# Redesigning a Minibinder Surface, One Candidate at a Time

The target is an inclusion body protein from *Flavobacterium orientale*, and the binder is a 64-residue minibinder.

Target sequence: MLPLATIYAKYFGTKGTLKTPKNQAMSYLIKEAVLDDGTEAYWEFNKILVTRGDLLGLSTLSGVAGTNHDVDVTWQNNSGQGNALDSDLVLAVAYEKTSNLTWYAEGIATRDTEAVTLPLPAYWSGLEVHVWMAVVADDDSKYATSQYLGAITLT

Starting binder sequence: NDEADDAEFEERIREVYGGEPREVAPQVDMEELLPDYDAMSDEEVDREIALMLRRARLLRRLRR

Computed backbone of the complex, before any changes:
């Protein structure tokens, strides 16, 4: 189940429009993230967005498998650029295709901590997991477009 | 259940396009079949996301 409606209800698209965040997210997914190659339909993971908006994202974002079915994520704090603040909250989403399960955490870090470890479930050990990172202002007023880290095989 | 999920999607095609799904399939735009998500619970929306690929695949089969 990918991604969670709870995140889409809050952090997708321009506020103040007639369309709600959920409607904007579902329209986006159908138009942009479902690939039809003439033979089959499937998710194009690098086009999936879990959030979308005008808040500045994370700079120099990187994720690698940790030593214990987790993912170690790093970035550079870019607070003071554009609308970015130290206090912006980081959220992460992970998806595993075989189990068709989604993991997520809101507020797992702040922009200024420059790192976070994603404590993914043990039953994903050895599997390929898709990861997205996003930031949301701590008052929910602004949110970034999410950033895809690619597929990461967990240890 | 897969058959019930397929029937639900085919009924949306009938409601929006006014014809049998196989006859209208070339005209179908998946975006035009989106329900009112504001009327749904989060669990119902998550179910819709989970069915998105199945519905795209069904539409392809109807077009053949």
């Amino acid at each position: 189940m990918l991604p969670l409606a709870t995140i889409y209800a809050k952090y997708f698209g321009t506020k103040g429009t007639l369309k709600t965040p959920k409607n904007q997210a579902m329209s986006y997914l159908i138009k942009e993230a479902v690939l039809d190659d003439g033979t089959e339909a499937y998710w194009e993971f690098n086009k999936i967005l879990v959030t979308r908006g005008d808040l500045l994202g994370l700079s120099t974002l990187s994720g690698v498998a940790g030593t214990n079915h987790d993912v170690d994520v790093t970035w550079q704090n870019n607070s003071g650029q554009g609308n970015a603040l130290d206090s912006d909250l980081v959220l992460a989403v992970a998806y595993e295709k075989t189990s068709n399960l989604t993991w997520y955490a809101e507020g797992i870090a702040t922009r200024d901590t420059e790192a976070v470890t994603l404590p993914l479930p043990a039953y994903w050990s050895g599997l390929e997991v898709h990861v997205w990172m996003a930031v949301v202002a701590d008052d929910d007023s602004k949110y970034a477009t999410s950033q895809y880290l690619g597929a990461i095989t967990l240890t | 259940n897969d058959e019930a999920d397929d029937a639900e999607f085919e009924e949306r095609i009938r409601e929006v396009y006014g014809g049998e799904p196989r006859e209208v399939a070339p005209q179908v735009d998946m975006e035009e079949l989106l329900p009112d998500y504001d009327a749904m619970s989060d669990e119902e929306v998550d179910r819709e996301i989970a069915l998105m690929l199945r519905r795209a695949r069904l539409l392809r089969r109807l077009r053949r």

Nothing here was measured in a laboratory: the structures and the binding outcomes alike are computational predictions.

## 1. Leu34→Val, Asp46→Asn and Ala56→Met

Seemingly, the Leu34→Val, Asp46→Asn, Ala56→Met variant's predicted affinity for the target is far lower than that of the starting design, which remains the best design so far. In that design, loop residue Leu34 packs against the target's Ser27 and Ile30. On helix 3, Asp46 packs on the target's Ala5 and hydrogen-bonds to its backbone, while Ala56 only grazes Val34 and Ala41. The variant has no reliable modelled position on the target. Valine is smaller than leucine and may fill less space beside Ile30, but the three substitutions cannot be separated.

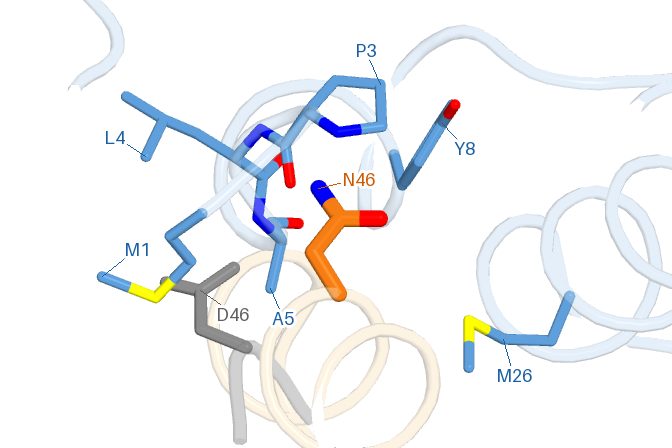
Asp46→Asn laid onto the earlier design's pose, with the old side chain gray, the new one orange and the target's Met1, Pro3, Leu4, Ala5, Tyr8 and Met26 blue. In every panel, a dashed line is a polar contact in that particular model; the discussion ignores those that don't recur across predictions.

## 2. Gly19→Val, Asp42→Pro and Val45→Met

With Gly19→Val, Asp42→Pro and Val45→Met, the binder may well bind the target about as avidly as before, by prediction, and the starting design is kept. Residue 19, in a loop, has no steady target contact either way. At the start of helix 3, Asp42 gives up a salt bridge with the target's Lys22 and a hydrogen bond to Thr6; proline merely grazes Ala5 and Thr6. Further along the helix, Met45 keeps Val45's contacts with Ala5 and Lys22 and adds Tyr8 and Met26. The longer, greasy methionine may offset what proline loses.

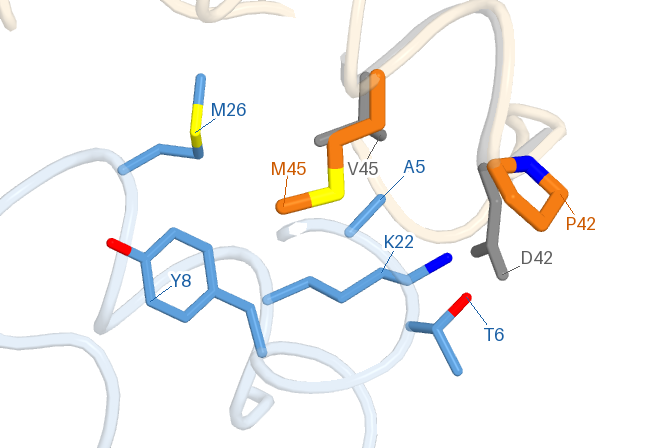
Val45→Met and Asp42→Pro beside the target's Ala5, Thr6, Tyr8, Lys22 and Met26.

## 3. Asp38→Tyr, Arg47→Ser and Arg60→Gln

With Asp38→Tyr, Arg47→Ser and Arg60→Gln in place, the binder is predicted to fall far short of the best design so far, still the starting one. Loop residue Asp38 had hydrogen bonds to the target's Thr20 and Asn23. Arg47 had no steady contact. Near the end of helix 3, Arg60 paired with Asp36 and packed on Gly38 and Thr39. None of this can be traced in the variant, whose placement is uncertain. Tyrosine is much bulkier than aspartate, which may not suit position 38, though its share of the loss is unknown.

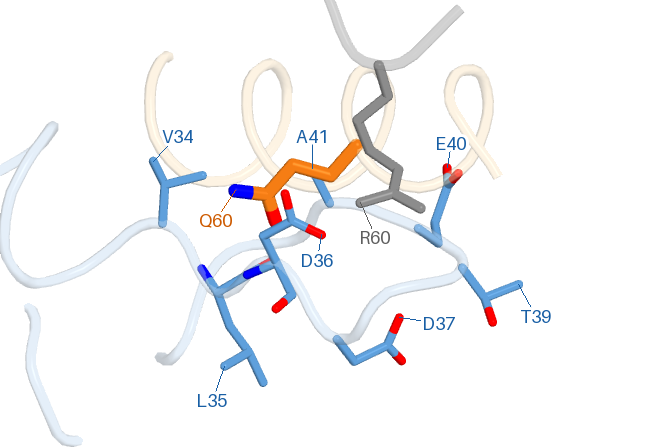
Arg60→Gln laid onto the earlier design's pose, near the target's Val34, Leu35, Asp36, Asp37, Thr39, Glu40 and Ala41.

## 4. Tyr37→Ile, Ile49→Val and Arg57→Lys

Seemingly, the Tyr37→Ile, Ile49→Val, Arg57→Lys variant's predicted affinity for the target is far lower than that of the best design so far, so the starting design stands. There, loop residue Tyr37 packs on the target's Asn23 and Met26, and its backbone hydrogen-bonds to Lys22. On helix 3, Ile49 packs on Pro3, Tyr8 and Met26, and Arg57 forms a salt bridge with Glu40. The variant cannot be placed dependably. Lysine keeps the positive charge at 57, so charge loss is not the explanation; smaller greasy contacts at 37 and 49 may contribute.

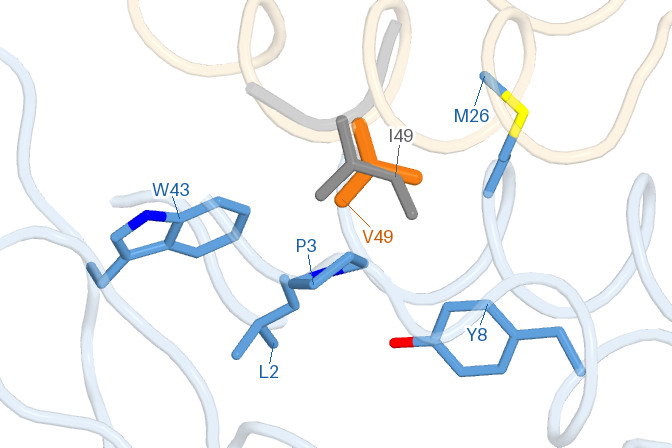
Ile49→Val beside the target's Leu2, Pro3, Tyr8, Met26 and Trp43.

## 5. Arg60→Gln

With Arg60→Gln, the binder may well bind the target far less avidly, according to the prediction, and the starting design is retained. This is a single substitution, so the outcome belongs to it alone in this background. Arg60 had a salt bridge with the target's Asp36, a side-chain hydrogen bond to the backbone of Gly38, and packing on Gly38 and Thr39. Glutamine carries no charge and cannot form that salt bridge. Whether this accounts for so large a drop is unclear, because no trustworthy pose shows what replaces it.

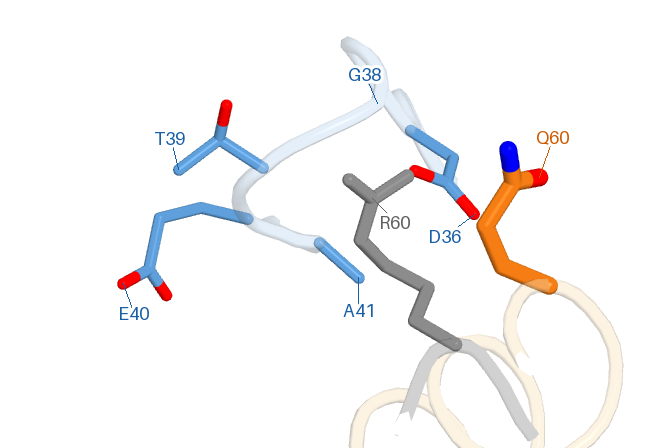
Arg60→Gln beside the target's Asp36, Gly38, Thr39, Glu40 and Ala41.

## 6. Glu31→Gln, Val45→Glu and Arg57→Pro

With Glu31→Gln, Val45→Glu and Arg57→Pro in place, the binder is predicted to underperform the best design so far by a wide margin; the starting design is unchanged. Loop residue Glu31 had a salt bridge with the target's Lys31 and a hydrogen bond to Ser27. Val45 packed on Ala5 and Lys22, and Arg57 paired with Glu40. The variant's pose is too uncertain to read. Glutamine and proline are both uncharged, so the loss of two salt bridges is a plausible cost, with Glu45 a further suspect.

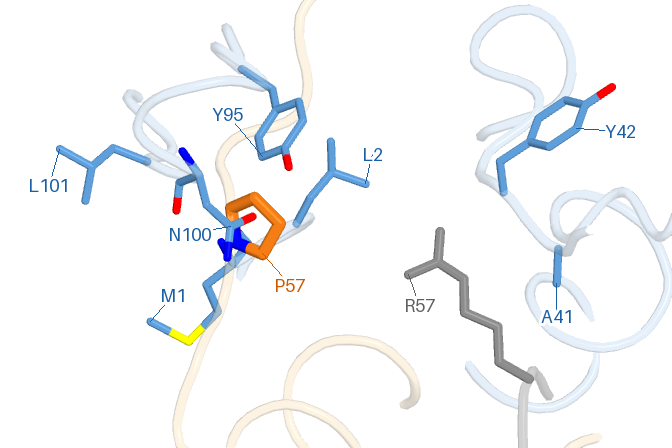
Arg57→Pro laid onto the earlier design's pose, near the target's Met1, Leu2, Ala41, Tyr42, Tyr95, Asn100 and Leu101.

## 7. Asp46→Glu, Met52→Leu and Arg60→Leu

Seemingly, the Asp46→Glu, Met52→Leu, Arg60→Leu variant's predicted affinity for the target is far lower than that of the best design so far, and the starting design carries on. All three positions lie on helix 3. Asp46 bonds to the backbone of the target's Ala5; Met52 packs on a greasy patch of Met26, Leu29, Ile30, Val34 and Trp43; Arg60 reaches Asp36 and Gly38. No dependable contacts remain to compare. Leucine at 60 can neither pair with Asp36 nor hydrogen-bond through its side chain, a possible part of the loss.

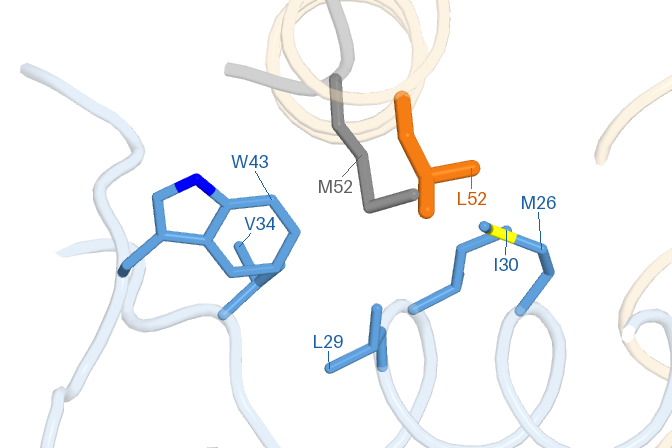
Met52→Leu beside the target's Met26, Leu29, Ile30, Val34 and Trp43.

## 8. Asp46→Ile, Arg57→Glu and Arg60→Leu

With Asp46→Ile, Arg57→Glu and Arg60→Leu, the binder may well bind the target far less avidly, the prediction suggests, so nothing is carried forward. Asp46 loses the side chain that bonded to the backbone of the target's Ala5, and Arg60 the one that paired with Asp36. Arg57 had held Glu40 by a salt bridge. A glutamate there would set negative charge against negative charge, which probably hurts, but the variant has no clear pose and the three effects stay entangled.

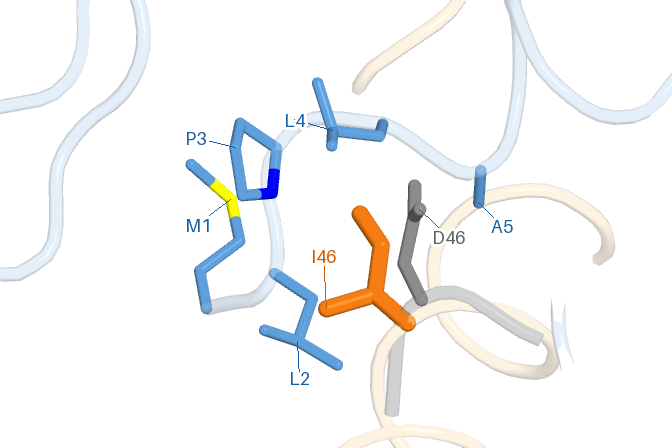
Asp46→Ile beside the target's Met1, Leu2, Pro3, Leu4 and Ala5.

## 9. Val45→Pro, Ala56→Val and Arg60→Lys

With Val45→Pro, Ala56→Val and Arg60→Lys in place, the binder is predicted to trail the best design so far by a large margin, and the starting design remains. Val45 packed on the target's Ala5 and Lys22; Ala56 lightly touched Val34 and Ala41; Arg60 paired with Asp36. Lysine retains the positive charge at 60, yet the variant has no settled place on the target. Proline fits poorly within a helix, so Val45→Pro may be a major cost, although it was not tested alone.

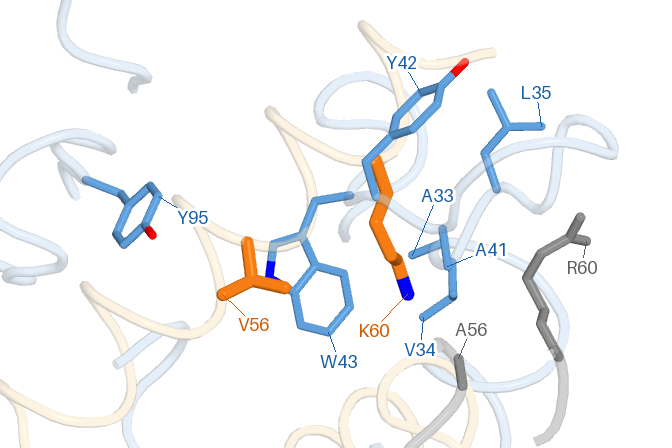
Arg60→Lys and Ala56→Val laid onto the earlier design's pose, near the target's Ala33, Val34, Leu35, Ala41, Tyr42, Trp43 and Tyr95.

## 10. Leu34→Met, Asp36→Gln and Val45→Met

Seemingly, the Leu34→Met, Asp36→Gln, Val45→Met variant's predicted affinity for the target is higher than that of the starting design. All three substitutions are carried forward in a new best design so far. Met34 keeps the contacts with the target's Ser27 and Ile30 and adds Met26. Met45 keeps Ala5 and Lys22 and adds Tyr8 and Met26. Loop residue 36 has no steady contact before or after. Elsewhere, Tyr37 loses its backbone hydrogen bond to Lys22 and its packing on Met26. The longer methionines may compensate through added greasy contact, but the set does not show which matters most.

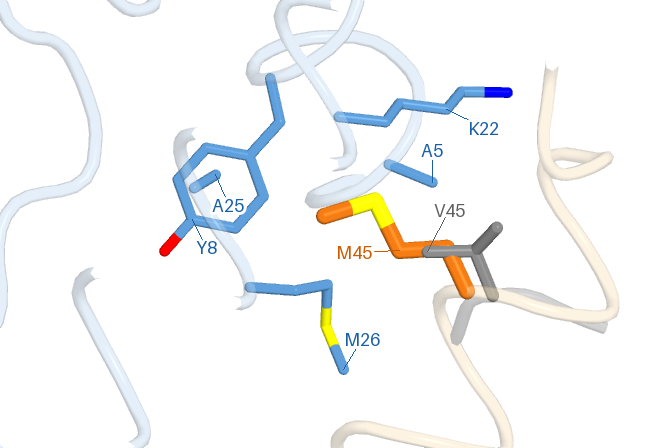
Val45→Met beside the target's Ala5, Tyr8, Lys22, Ala25 and Met26.

## 11. Tyr37→Ile, Leu53→Thr and Arg57→Lys

With Tyr37→Ile, Leu53→Thr and Arg57→Lys, the binder may well bind the target far less avidly, by prediction, and the best design so far stays as it was. Tyr37 now makes only light contact with the target's Asn23. Leu53, on helix 3, packs on Val34, Ala41, Tyr42 and Trp43, and Arg57 pairs with Glu40. The variant's binding position is unresolved. Threonine is smaller and more polar than leucine, and so probably a weaker partner for that greasy group, but the other two substitutions may also matter.

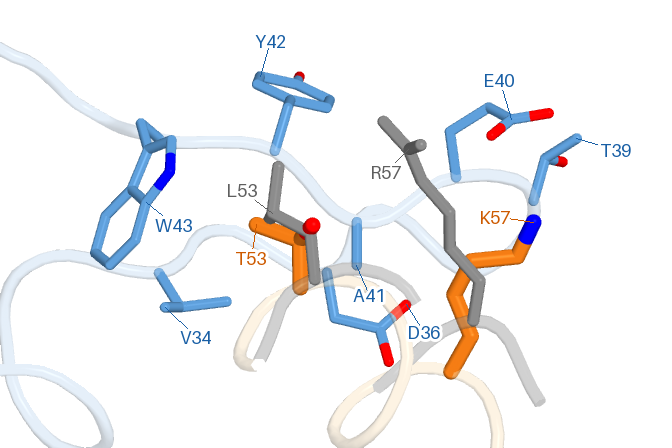
Leu53→Thr and Arg57→Lys beside the target's Val34, Asp36, Thr39, Glu40, Ala41, Tyr42 and Trp43.

## 12. Arg60→Gln

With Arg60→Gln in place, the binder is predicted to underperform the best design so far heavily, and arginine is kept. The substitution now stands alone in the background containing Met34, Gln36 and Met45. Arg60 packs on the target's Asp36, Gly38 and Thr39, with a salt bridge to Asp36 and a hydrogen bond to the backbone of Gly38. Glutamine gives up the charge, but with no reliable pose the contacts cannot show whether that alone explains the size of the loss.

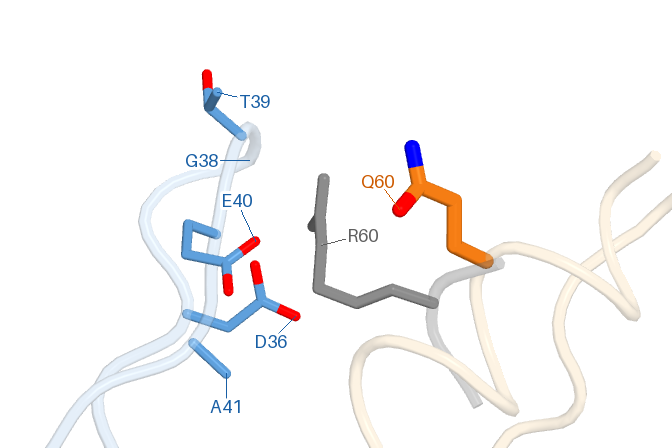
Arg60→Gln laid onto the earlier design's pose, near the target's Asp36, Gly38, Thr39, Glu40 and Ala41.

## 13. Met45→Val, Asp46→Trp and Arg60→Asn

Seemingly, the Met45→Val, Asp46→Trp, Arg60→Asn variant's predicted affinity for the target is far lower than that of the best design so far, which is left unaltered. Met45 had packed on the target's Ala5, Tyr8, Lys22 and Met26; Asp46 had bonded to the backbone of Ala5; Arg60 had paired with Asp36. The new contacts cannot be read with any confidence. Tryptophan is far larger than aspartate and carries no charge, so it may sit badly near Ala5, though the substitutions came together.

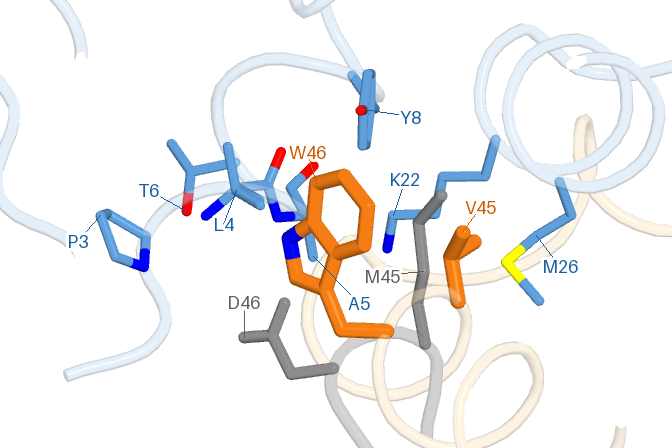
Asp46→Trp and Met45→Val laid onto the earlier design's pose, near the target's Pro3, Leu4, Ala5, Thr6, Tyr8, Lys22 and Met26.

## 14. Met30→Glu

With Met30→Glu, the binder may well bind the target less avidly, the model predicts, and Met30 is kept. This loop residue had only brushed the target's Ile30. Glu30 packs on it more firmly, while the binder's Met40, itself unchanged, loses its packing on Met26. One contact is gained and another lost, and this exchange does not clearly explain the outcome.

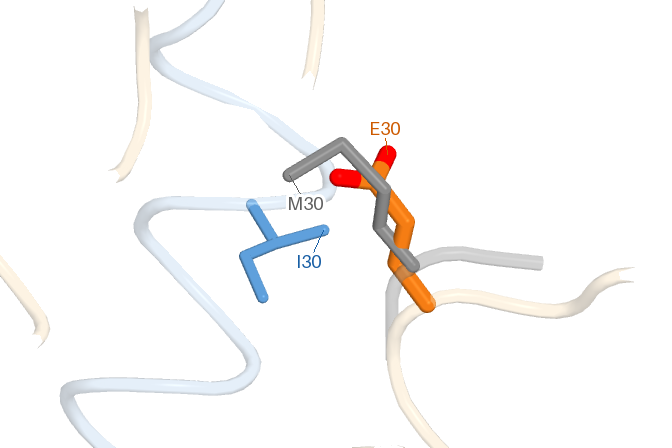
Met30→Glu beside the target's Ile30.

## 15. Ser41→Asp

With Ser41→Asp in place, the binder is predicted to fall far behind the best design so far, so Ser41 stays. Serine, in the loop just before helix 3, makes only slight contact with the target's Lys22. Aspartate's negative charge ought to attract that lysine, yet the variant finds no convincing pose. The contacts do not explain this result.

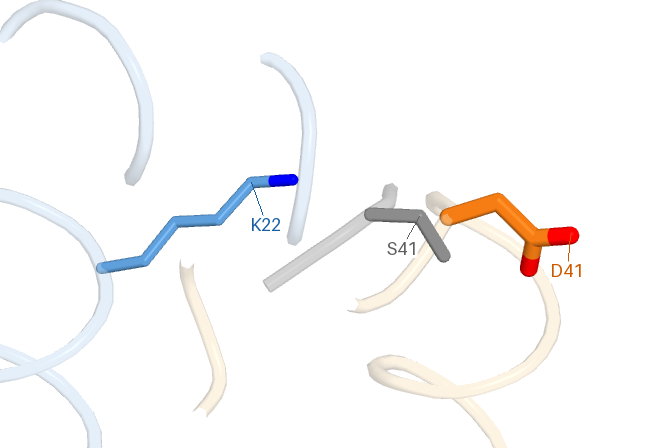
Ser41→Asp beside the target's Lys22.

## 16. Pro26→Asp, Met30→Glu and Glu48→Asp

Seemingly, the Pro26→Asp, Met30→Glu, Glu48→Asp variant's predicted affinity for the target is higher than that of the best design so far, and all three substitutions are carried forward. Residue 26, on helix 2, has no steady target contact. Glu30 packs on the target's Ile30, as it did when tested alone. On helix 3, the shorter Asp48 only skims Met26, where Glu48 had packed. Tyr37 now packs on Lys22, and its backbone, like that of Pro35, hydrogen-bonds to Asn23; Met40 loses its contacts with Lys22 and Met26. The gains around Asn23 may help, but no single substitution can claim them.

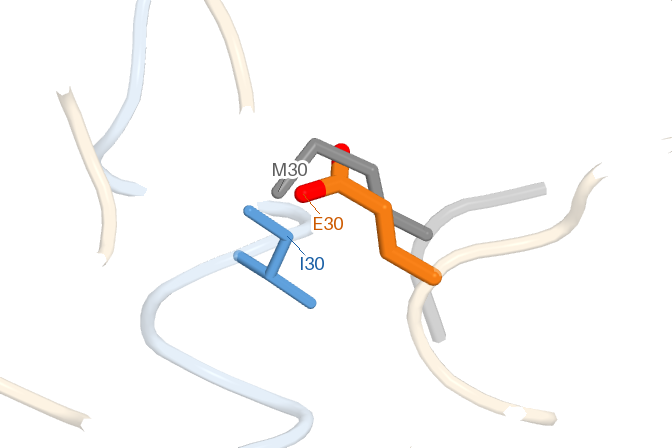
Met30→Glu beside the target's Ile30.

## 17. Arg60→Gln

With Arg60→Gln, the binder may well bind the target more avidly, by prediction, and Gln60 joins the best design so far. In this background, Arg60 has a salt bridge with the target's Asp36, a hydrogen bond to the backbone of Gly38 and packing on Gly38. Gln60 trades the salt bridge for a hydrogen bond to Asp36, bonds to the backbone of Glu40, and packs on Asp36, Gly38, Thr39 and Glu40. Glutamine's uncharged polar side chain may sit more easily beside Glu40 and its neighbors here. The same substitution fared far worse in two earlier backgrounds, so its value depends on the rest of the binder.

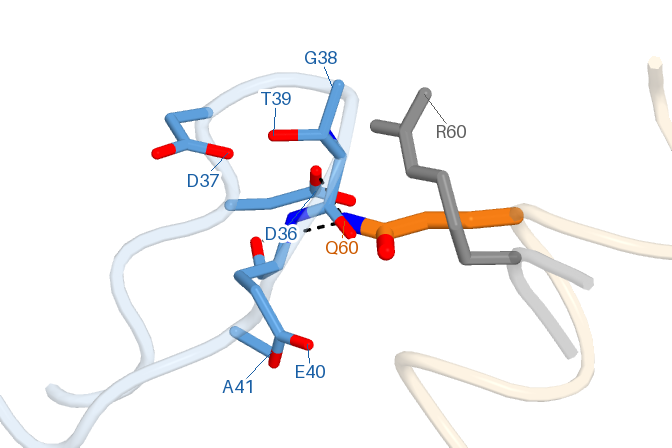
Arg60→Gln beside the target's Asp36, Asp37, Gly38, Thr39, Glu40 and Ala41.

## 18. Met45→Lys

With Met45→Lys in place, the binder is predicted to underperform the best design so far by a wide margin, and Met45 is retained. Methionine packs on the target's Ala5, Tyr8, Lys22 and Met26. Lysine would bring a positive charge close to Lys22, a likely source of repulsion, and would suit the greasy neighbors less well. The variant's own contacts are too uncertain to test this.

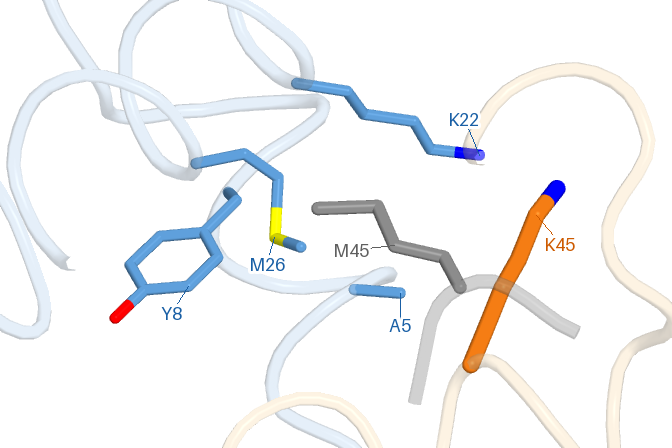
Met45→Lys laid onto the earlier design's pose, near the target's Ala5, Tyr8, Lys22 and Met26.

## 19. Asp38→Glu

Seemingly, the Asp38→Glu variant's predicted affinity for the target is far lower than that of the best design so far, and Asp38 is kept. This loop residue packs on the target's Thr20. Glutamate has the same charge but a longer side chain, so size, rather than charge, may be what fails to suit this spot. No dependable pose is available to confirm it.

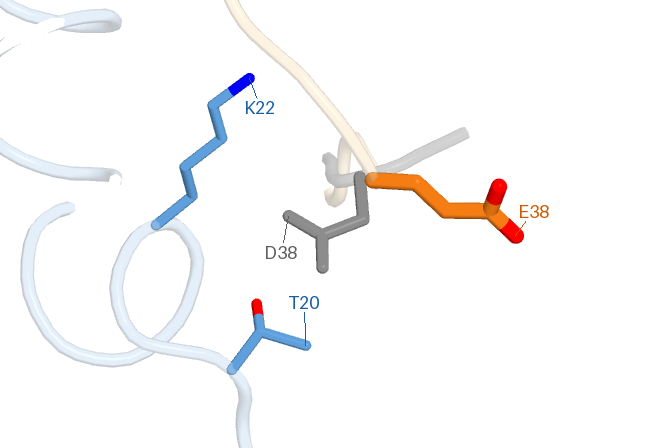
Asp38→Glu laid onto the earlier design's pose, near the target's Thr20 and Lys22.

## The overall best design

The overall best is the candidate from trial 17, predicted to bind far better than the starting design. It carries Pro26→Asp, Met30→Glu, Leu34→Met, Asp36→Gln, Val45→Met, Glu48→Asp and Arg60→Gln.

Final binder sequence: NDEADDAEFEERIREVYGGEPREVADQVDEEELMPQYDAMSDEEMDRDIALMLRRARLLQRLRR

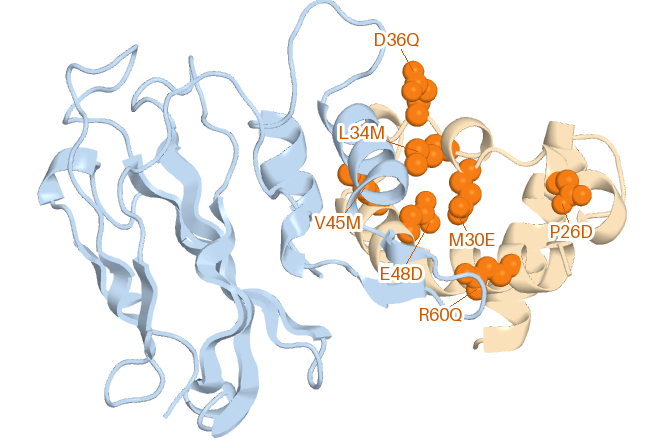
The whole final complex, with the target pale blue, the binder pale orange and the side chains that differ from the start shown as orange spheres.

## What this target wants from a binder

The predictions favor a greasy core on helix 3. Met45, Ile49, Met52 and Leu53 cover the target's Ala5, Tyr8, Met26, Leu29, Ile30, Val34 and Trp43, with Met34 adding to the patch from the loop. Methionine at 45 appears in one set that matched the best design and one that improved on it, while lysine there, tested alone, fares far worse. Smaller or more polar replacements at 49 and 53 appear only in failing sets, so the warning against them is tentative.

Around this core, the predictions favor polar and charged side chains matched to their partners. Glu31 faces Lys31 and Lys19, Asp42 faces Lys22, and Arg57 faces Glu40. Asp46 bonds to the backbone of Ala5. No replacement at 31, 46 or 57 succeeds, but each was tried only in company. Proline at 42 was tolerated within one set. Position 38 favors the compact aspartate: even glutamate, alone, is costly.

Context matters most at positions 30 and 60. Glu30 is unfavorable alone but acceptable alongside Asp26 and Asp48, and Gln60 helps only after those changes are present. What to avoid, then, is a positive charge at 45, a longer acid at 38, aspartate at 41, and the assumption that a substitution rejected in one background will be rejected in every other.